Design review: an antibody Fv against a bacterial thioesterase-like protein

The target is a thioesterase-like protein from Bacteria, and the sequence used here may be one domain of it. Thioesterases are enzymes that cleave thioester bonds.

Target sequence: MSAGIAAPFDAYRDRVRAEWIDHNGHMNMGYYLVVFDWATDEFWRWIGLDDAHRRARRVTTFCLEAHVTYHREVREGDPLRFRTRLLAHDEKRVHFFHEMVHAEQAYLAATNEVLSLHVSQETRRGAPMAPEVLARLARIQAAHDALPRPAQVGRTMGLGAGPTTR

The binder is an antibody Fv, a heavy variable domain (H:) paired with a light one (L:). Residues are numbered sequentially along each chain.

Starting Fv, heavy then light: VH: EVQLQESGPSLVKPSQTLSLTCSVTGDSITKNFWNWIRKFPGNKLEYMGYISYNGKTNYNPSLKSRISITRDTSKNQYYLQLNSVTTEDTATYYCARWNMLPMFDYWGQGTTLTVSS VL: DVLMTQTPLSLPVSLGDQASISCRSSQSYGESAPRLHLEWYLQKPGQSPKLLIYKASSLFSGVPDRFSGSGSGTDFTLKISRVEAEDLGVYYCFQSYERSYTFGAGTKLELK

Predicted complex (target, then binder):
Amino acid sequence: MSAGIAAPFDAYRDRVRAEWIDHNGHMNMGYYLVVFDWATDEFWRWIGLDDAHRRARRVTTFCLEAHVTYHREVREGDPLRFRTRLLAHDEKRVHFFHEMVHAEQAYLAATNEVLSLHVSQETRRGAPMAPEVLARLARIQAAHDALPRPAQVGRTMGLGAGPTTR
Amino acid sequence: EVQLQESGPSLVKPSQTLSLTCSVTGDSITKNFWNWIRKFPGNKLEYMGYISYNGKTNYNPSLKSRISITRDTSKNQYYLQLNSVTTEDTATYYCARWNMLPMFDYWGQGTTLTVSS
Amino acid sequence: DVLMTQTPLSLPVSLGDQASISCRSSQSYGESAPRLHLEWYLQKPGQSPKLLIYKASSLFSGVPDRFSGSGSGTDFTLKISRVEAEDLGVYYCFQSYERSYTFGAGTKLELK
Repeated sequence: MSAGIAAPFDAYRDRVRAEWIDHNGHMNMGYYLVVFDWATDEFWRWIGLDDAHRRARRVTTFCLEAHVTYHREVREGDPLRFRTRLLAHDEKRVHFFHEMVHAEQAYLAATNEVLSLHVSQETRRGAPMAPEVLARLARIQAAHDALPRPAQVGRTMGLGAGPTTR
Repeated sequence: EVQLQESGPSLVKPSQTLSLTCSVTGDSITKNFWNWIRKFPGNKLEYMGYISYNGKTNYNPSLKSRISITRDTSKNQYYLQLNSVTTEDTATYYCARWNMLPMFDYWGQGTTLTVSS
Repeated sequence: DVLMTQTPLSLPVSLGDQASISCRSSQSYGESAPRLHLEWYLQKPGQSPKLLIYKASSLFSGVPDRFSGSGSGTDFTLKISRVEAEDLGVYYCFQSYERSYTFGAGTKLELK
């Protein structure tokens, strides 16, 4: 039943805003994380973990780990397209991967690999996601398992021999 | 406890330059974005522009020929200058902090400025 | 310029009523980005504007949960489940998706 599920999820679009650019004309490194967090919010909404659900169930999500790679700069006004794929999940955790892509020139600007935990606001501890969310994650997982594994996933930092992609 | 306070004249004649000061306490103007917003008679709000943490300005295009926003980091103040005012510039002027997320989380109390002969 | 049309401009209520205020953008961007750059502010009589909702649906710290926001694309809504006296004033939507950044014309929430 993966028919009609976007693979990857690609509904979030934005433009590089004046506020994101430092006076050297480069996108501020911290703003990459802010914008990727917005891509995460859109992904949560898409899987059924929107603000209404969170309030009704008294739940939230915590980011446990985020790993960003920077490939090619973007400039003020550049159109951006985000692609998000589900890498893995269990009852409480979601492992996913974002790509920030220049929407017209089609180059990869940056990536963000994320591990998140579903949390009960009442206990402040990890808690299973609702059955309807888990069912949707299972369908998404089946559709996204067909995608090639991104080269950036699981990469460790180091002074290895491989240069970054341009 | 971030606080913003507008100051300046309450009356300006047409064709003159409007000049206002925003004094900031509880935060440094070398962080975040520092805005001017005005409310016309009839409750319409107009976004005017900002000066950012690094001194970059961004202005409402409709005001671009007349507006200047500057700052003095040693006084922790930023300033609005609006040239060639008309009676249509009569408004309550607010300064406001736009944080890095962004949202207007702190506002001054506003200062009413009248343009009349 | 993006025009933000608010309806109604005046909303008379009794305390305890449900209230709903609409904000519509003159341009459709079809994407999630307009939602992420949409906020709601309340200006009570004699006070400065105060933030209620950011990213269209996220409540700012200290805002009661009787407030909610929704919408995407061009159409956004603020709702109050049970109006209290402290909720009276003028509500504004604000977009910072497109230059020039713009407020809606305001909706005055007032007692009948």

The site is a mostly helical face of the target with loop and strand residues at its edge. It mixes acidic residues (Glu19, Asp41, Glu42, Asp51), basic ones (Arg17, Arg45, Arg55) and aromatic ones (Tyr12, Tyr31, Trp38). In the starting model, H:Phe33, H:Tyr50 and H:Trp98 gathered around target Glu19, while L:Arg35 and L:Lys55 paired with target Glu42 and Asp41. All structures and outcomes here were computed, not measured: each binding change reflects how favorably a structure prediction model rated that variant's interface. Each trial was compared with the best design so far, called the reference.

Trial 1 made the edits H:Pro102→Met, in CDR-H3, and L:Leu36→Asn, in CDR-L1: a better binder, by prediction, and so the new reference. H:Pro102 had rested on target Trp38 alone. H:Met102 kept that contact and added Arg17, Glu19 and Trp20. L:Leu36 had touched target Tyr12 and Trp38, and L:Asn36 held only Trp38. The longer, flexible methionine probably helped by covering more surface, though the two edits were not separated.

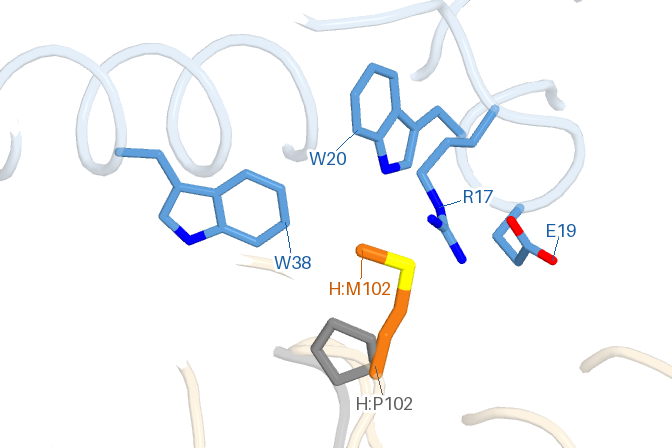
H:Pro102→Met, with the old side chain in gray, the new one in orange and target residues Arg17, Glu19, Trp20 and Trp38 in blue. Each close-up shows one of several predicted models, with close polar atoms joined by dashes; a bond that most other predictions lack is treated as absent in the text.

Swapped into the reference together, the trial 2 edits H:Tyr53→Trp (CDR-H2), L:Arg35→Asp (CDR-L1) and L:Tyr101→Phe (CDR-L3) were predicted to impair binding to the target badly, and the reference stayed. L:Arg35 had formed a salt bridge with target Glu42 and lain against Arg45. L:Asp35 instead put a negative charge near Glu42, a likely source of repulsion. L:Phe101 still touched target Glu19 but lost the tyrosine's hydrogen bond. H:Trp53 settled against target Asp22, where H:Tyr53 had made only slight contact.

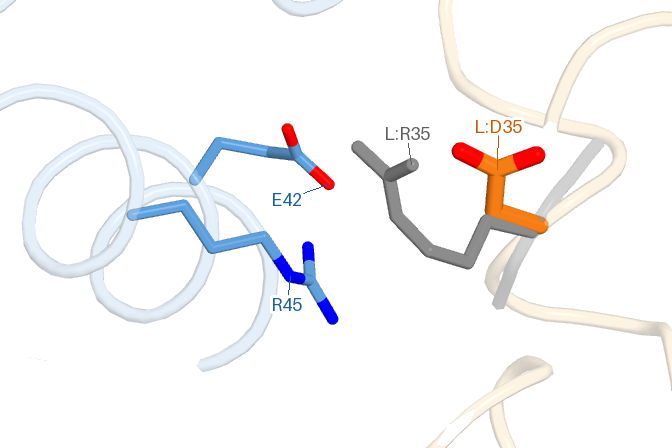
L:Arg35→Asp beside target residues Glu42 and Arg45.

The predicted outcome of trial 3, L:Ser58→Leu (CDR-L2) with L:Ser96→Arg (CDR-L3), for engagement of the target was a large loss, and neither edit was kept. L:Ser58 had touched target Asp51 only lightly. L:Ser96 had hydrogen-bonded target Arg17 through both backbone and side chain. Neither new residue was placed reliably, so their contacts cannot be read. An arginine facing target Arg17 would bring like charges together, which may have contributed.

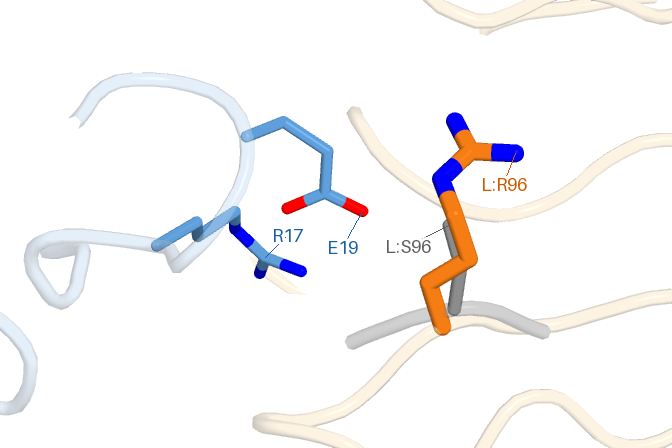
L:Ser96→Arg, drawn with target residues Arg17 and Glu19.

The binding call for trial 4, which combined H:Phe33→Glu, H:Asn58→Tyr, L:Asn36→Thr and L:Tyr97→Ala, was a large predicted loss against the target. The reference was unchanged. H:Phe33, in CDR-H1, had lain on target Glu19 and Tyr31, and H:Asn58 had hydrogen-bonded Glu19. L:Asn36 had rested on target Trp38, and L:Tyr97 had brushed Asp14 and Arg17. The new side chains had no dependable placement. One plausible problem was the negative charge of H:Glu33 close to target Glu19, but four edits came together and no one of them can be blamed.

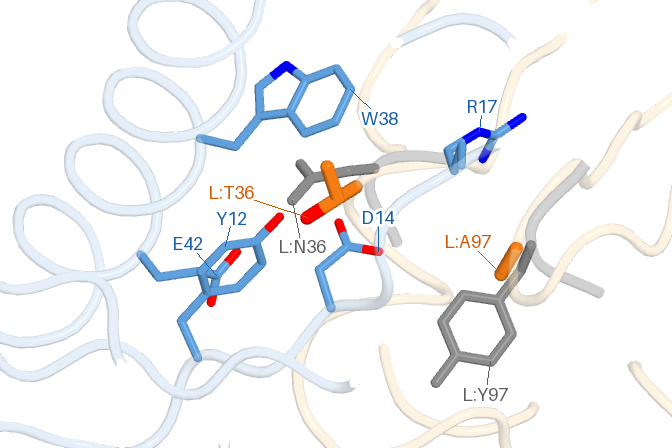
L:Asn36→Thr and L:Tyr97→Ala near target residues Tyr12, Asp14, Arg17, Trp38 and Glu42.

Trial 5 made the edits H:Asn54→Gly, H:Asn58→Tyr, L:Asn36→Thr and L:His37→Tyr: a better binder, as modelled, and the new reference. H:Asn54 had only grazed target Asp22 and His23, and H:Gly54 made no lasting contact. H:Tyr58 gave up the hydrogen bond to target Glu19. L:Thr36 stayed on target Trp38 and gained a hydrogen bond to Tyr12. L:Tyr37 kept its hydrogen bond to target Asp14 and its contacts with Arg17 and Trp38, lost the one to Arg17, and added contact with Asp14. The larger aromatic ring of L:Tyr37 may have helped, although the gain belongs to the whole set.

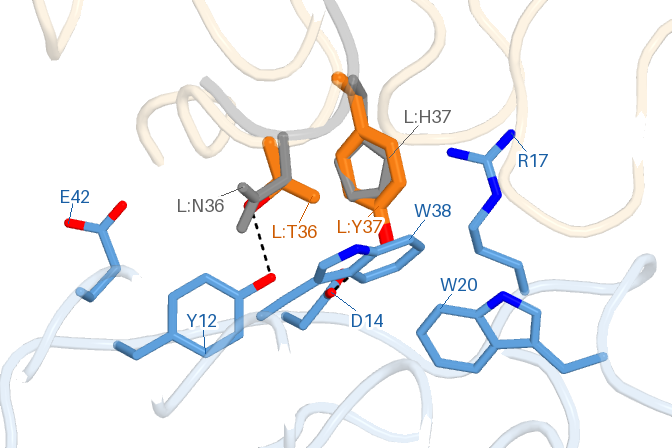
L:His37→Tyr and L:Asn36→Thr among target residues Tyr12, Asp14, Arg17, Trp20, Trp38 and Glu42.

Swapped into the reference, the trial 6 set L:Glu31→Arg, L:Arg35→Tyr, L:Ser96→Ala and L:Arg99→Lys was predicted to impair binding strongly, so the reference held. L:Tyr35 reached target Glu42 and Arg45 through hydrogen bonds and packing, but the salt bridge to Glu42 was gone. That missing charge pair may explain part of the loss. L:Ala96 kept its backbone hydrogen bond to target Arg17, and L:Lys99 kept the salt bridge to Glu76. L:Arg31 only grazed target Arg13.

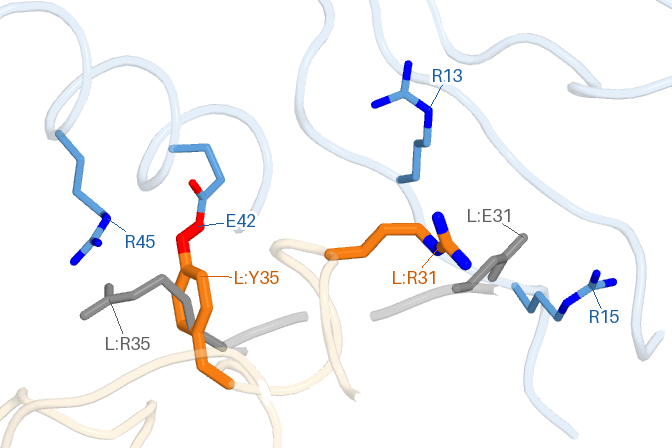
L:Arg35→Tyr and L:Glu31→Arg with target residues Arg13, Arg15, Glu42 and Arg45.

The predicted outcome of trial 7, L:Ser57→Lys with L:Leu59→Phe, both in CDR-L2, for engagement of the target was a large loss, and the reference stood. L:Ser57 had hydrogen-bonded and touched target Asp51, with a backbone hydrogen bond to Arg55. L:Lys57 made only faint contact with Asp51 despite its opposite charge. L:Phe59 lay more fully on target Arg55 than the leucine had. The small polar serine probably suited this spot better than a long lysine.

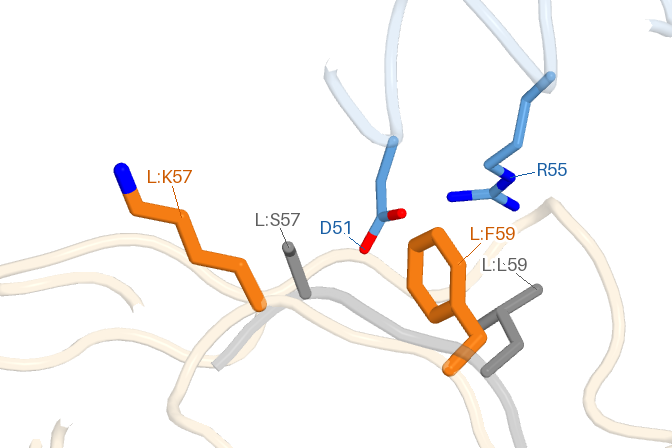
L:Ser57→Lys and L:Leu59→Phe beside target residues Asp51 and Arg55.

The binding call for trial 8, H:Phe33→Lys with L:Glu98→Gln, L:Arg99→Pro and L:Tyr101→Phe, was a plain predicted loss against the target. Nothing was carried forward. H:Lys33 stayed on target Glu19, hydrogen-bonding its backbone, and also hydrogen-bonded Tyr31. The light chain, however, lost two salt bridges, L:Glu98 with target Arg15 and L:Arg99 with Glu76, while L:Phe101 lost the hydrogen bond to Glu19. The lost charge pairs are a reasonable suspect.

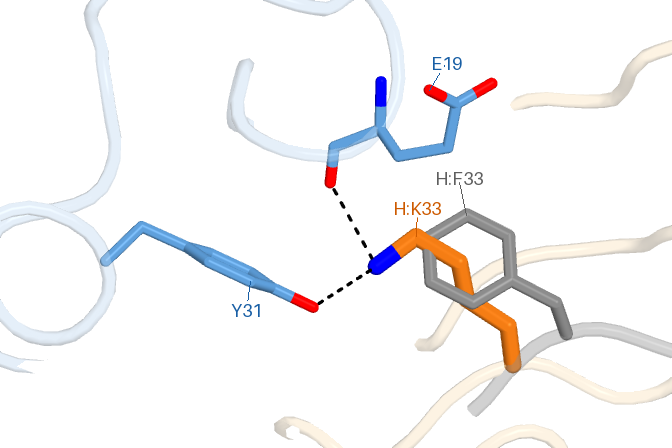
H:Phe33→Lys with target residues Glu19 and Tyr31.

Trial 9 made the edits H:Phe33→Asn and H:Met100→Leu: a worse binder, by prediction, so the reference remained. H:Asn33 still touched target Glu19. H:Leu100, in CDR-H3, kept its packing on target Tyr31 and added Val34, but lost the backbone hydrogen bond to Tyr31. H:Trp98 also came away from Glu19, while H:Tyr53 gained contacts with Trp20 and Ile21. With gains and losses this mixed, the contacts do not settle the cause.

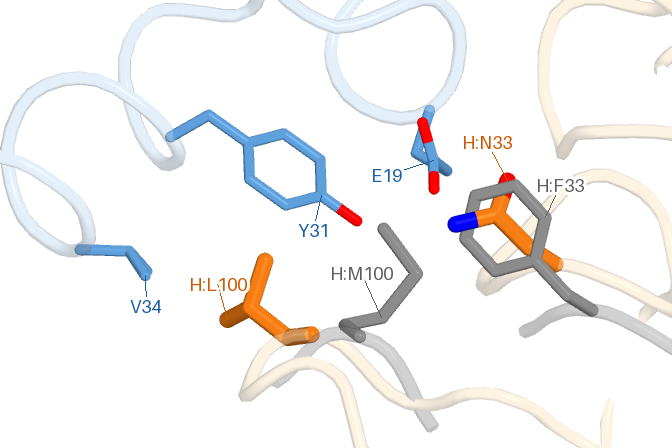
H:Met100→Leu and H:Phe33→Asn around target residues Glu19, Tyr31 and Val34.

Swapped into the reference, the trial 10 edits L:Tyr37→Ile and L:Glu98→Asp were predicted to impair binding to the target severely, and neither was kept. L:Tyr37 had hydrogen-bonded target Asp14 and packed on Asp14, Arg17 and Trp38. L:Ile37 only skimmed Arg17. L:Asp98, one carbon shorter than glutamate, no longer held target Arg15. Losing both the aromatic ring and the hydroxyl at L:37 probably cost the most visible contacts.

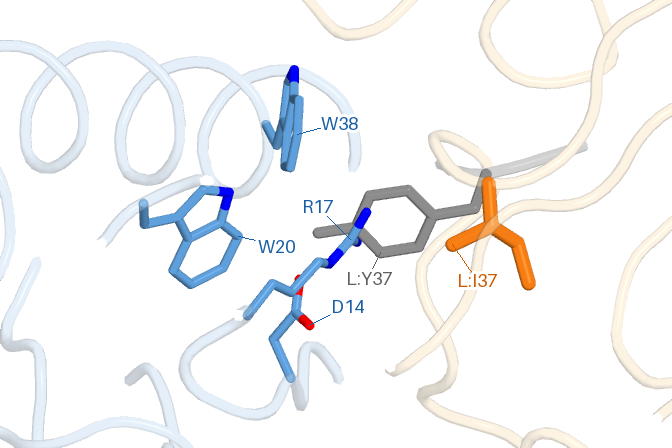
L:Tyr37→Ile with target residues Asp14, Arg17, Trp20 and Trp38.

The predicted outcome of trial 11, H:Tyr58→Asn with L:Thr36→Asn and L:Leu38→Phe, for engagement of the target was an improvement, and this design became the reference. H:Asn58 returned to light contact with target Glu19, where the tyrosine had made none that lasted. L:Asn36 matched the threonine, with a hydrogen bond to target Tyr12 and packing on Trp38. L:38 had no steady target contact before or after. The salt bridge from L:Glu98 to target Arg15 disappeared, yet the prediction still improved. The contacts do not explain the gain.

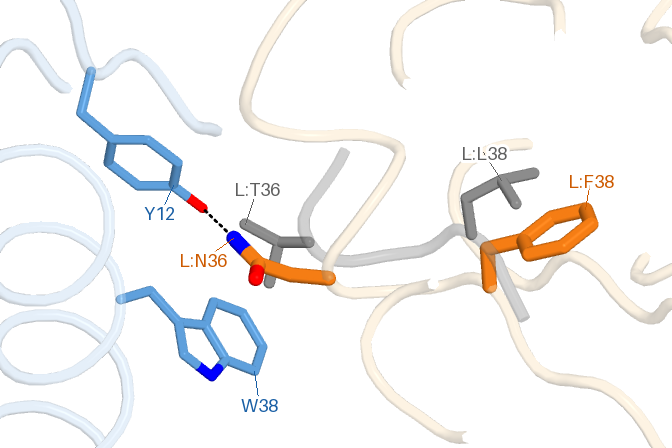
L:Thr36→Asn and L:Leu38→Phe with target residues Tyr12 and Trp38.

The binding call for trial 12, H:Phe33→Val with L:Tyr37→Phe, was a plain predicted loss against the target, and the reference stayed. H:Val33 still sat on target Glu19. L:Phe37 kept its packing on target Arg17 and Trp38 but, without a hydroxyl, lost the hydrogen bond to Asp14, a likely part of the cost. The backbone hydrogen bond from H:Met100 to target Tyr31 was lost too.

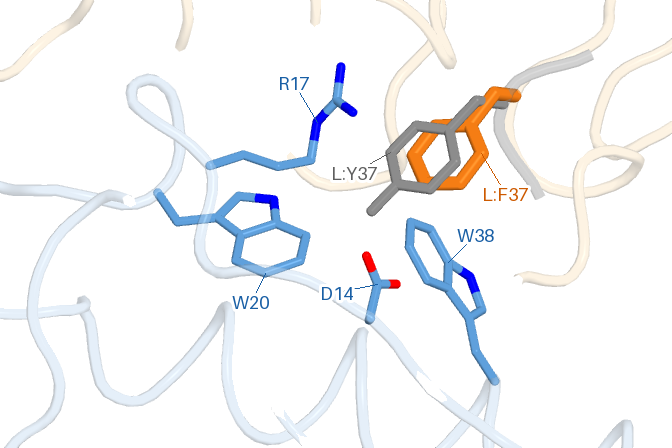
L:Tyr37→Phe with target residues Asp14, Arg17, Trp20 and Trp38.

Trial 13 made the edits H:Phe33→Lys and L:Ser32→Leu: a much worse binder, as predicted, and not adopted. H:Lys33 remained against target Glu19, but neighboring H:Tyr50 lost both its packing and its hydrogen bond there. L:Leu32 kept contact with target Glu42 and traded Tyr12 for Ala11. Replacing a small polar serine with a greasy leucine beside an acidic residue may have been unfavorable.

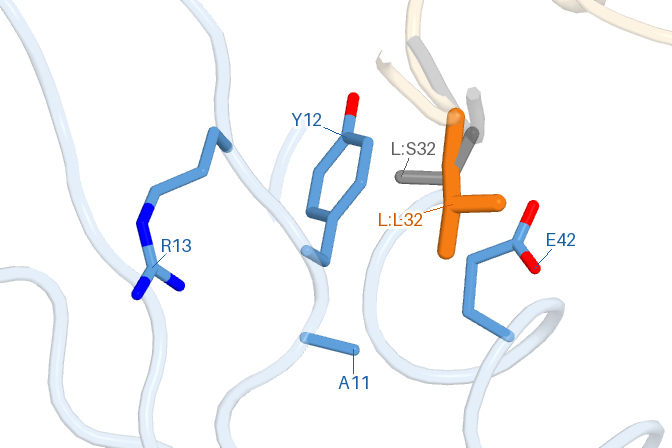
L:Ser32→Leu near target residues Ala11, Tyr12, Arg13 and Glu42.

Swapped into the reference, the trial 14 edits H:Tyr50→Phe, L:Arg35→Lys and L:Tyr37→Phe were predicted to impair binding heavily, and the reference was kept. H:Phe50 still packed on target Glu19 but lost its hydrogen bond. L:Lys35 kept the positive charge yet lost the salt bridge to target Glu42 and stayed near Arg45. L:Phe37 again lost the hydrogen bond to Asp14. Three polar contacts vanished together, which plausibly outweighed a regained salt bridge from L:Arg99 to target Glu76.

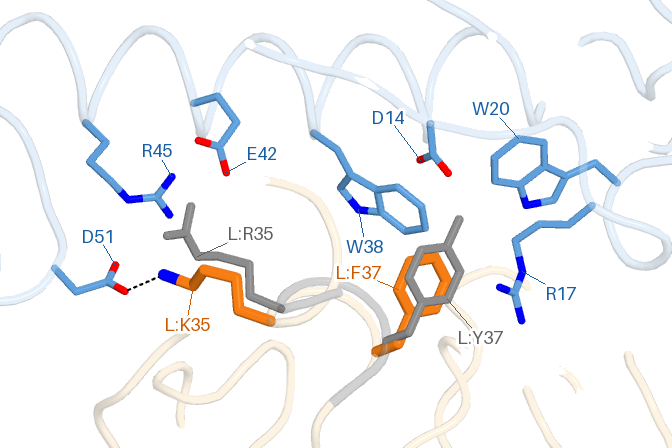
L:Tyr37→Phe and L:Arg35→Lys with target residues Asp14, Arg17, Trp20, Trp38, Glu42, Arg45 and Asp51.

The best design overall was the one from trial 11, predicted to bind far better than the starting Fv, with a confidently modelled interface. It carried H:Asn54→Gly, H:Pro102→Met, L:Leu36→Asn, L:His37→Tyr and L:Leu38→Phe, with H:58 back to asparagine.

Best Fv, heavy then light: VH: EVQLQESGPSLVKPSQTLSLTCSVTGDSITKNFWNWIRKFPGNKLEYMGYISYGGKTNYNPSLKSRISITRDTSKNQYYLQLNSVTTEDTATYYCARWNMLMMFDYWGQGTTLTVSS VL: DVLMTQTPLSLPVSLGDQASISCRSSQSYGESAPRNYFEWYLQKPGQSPKLLIYKASSLFSGVPDRFSGSGSGTDFTLKISRVEAEDLGVYYCFQSYERSYTFGAGTKLELK

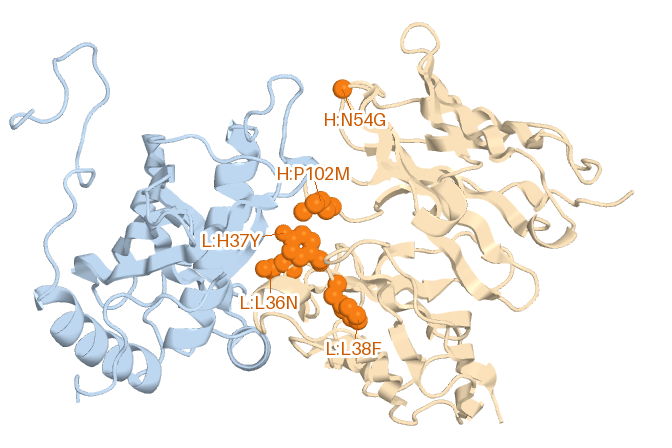
The whole complex, with the target in pale blue, the binder in pale orange and the side chains that differ from the start as orange spheres.

For this target, the predictions favor a binder that meets its charges precisely. L:35 should stay arginine, paired with target Glu42: aspartate, tyrosine and lysine all came with large losses. L:37 favors tyrosine, which combines an aromatic face for target Arg17 and Trp38 with a hydrogen bond to Asp14; phenylalanine and isoleucine appeared only in losing sets. L:36 suits a small polar residue, asparagine or threonine, near Tyr12 and Trp38.

Around target Glu19, the predictions favor keeping H:Phe33, H:Tyr50 and L:Tyr101, and methionine at H:102. Every replacement tried at H:33 lost, always alongside other edits, so its own share is uncertain. Small serines at L:32 and L:57 look safer than the bulkier leucine and lysine tried there. The things to avoid are acidic side chains facing Glu19 or Glu42, an added arginine at L:96 facing Arg17, and trading a hydrogen-bonding tyrosine for phenylalanine. The salt bridge from L:Glu98 to Arg15 seems dispensable, since the best design lacks it.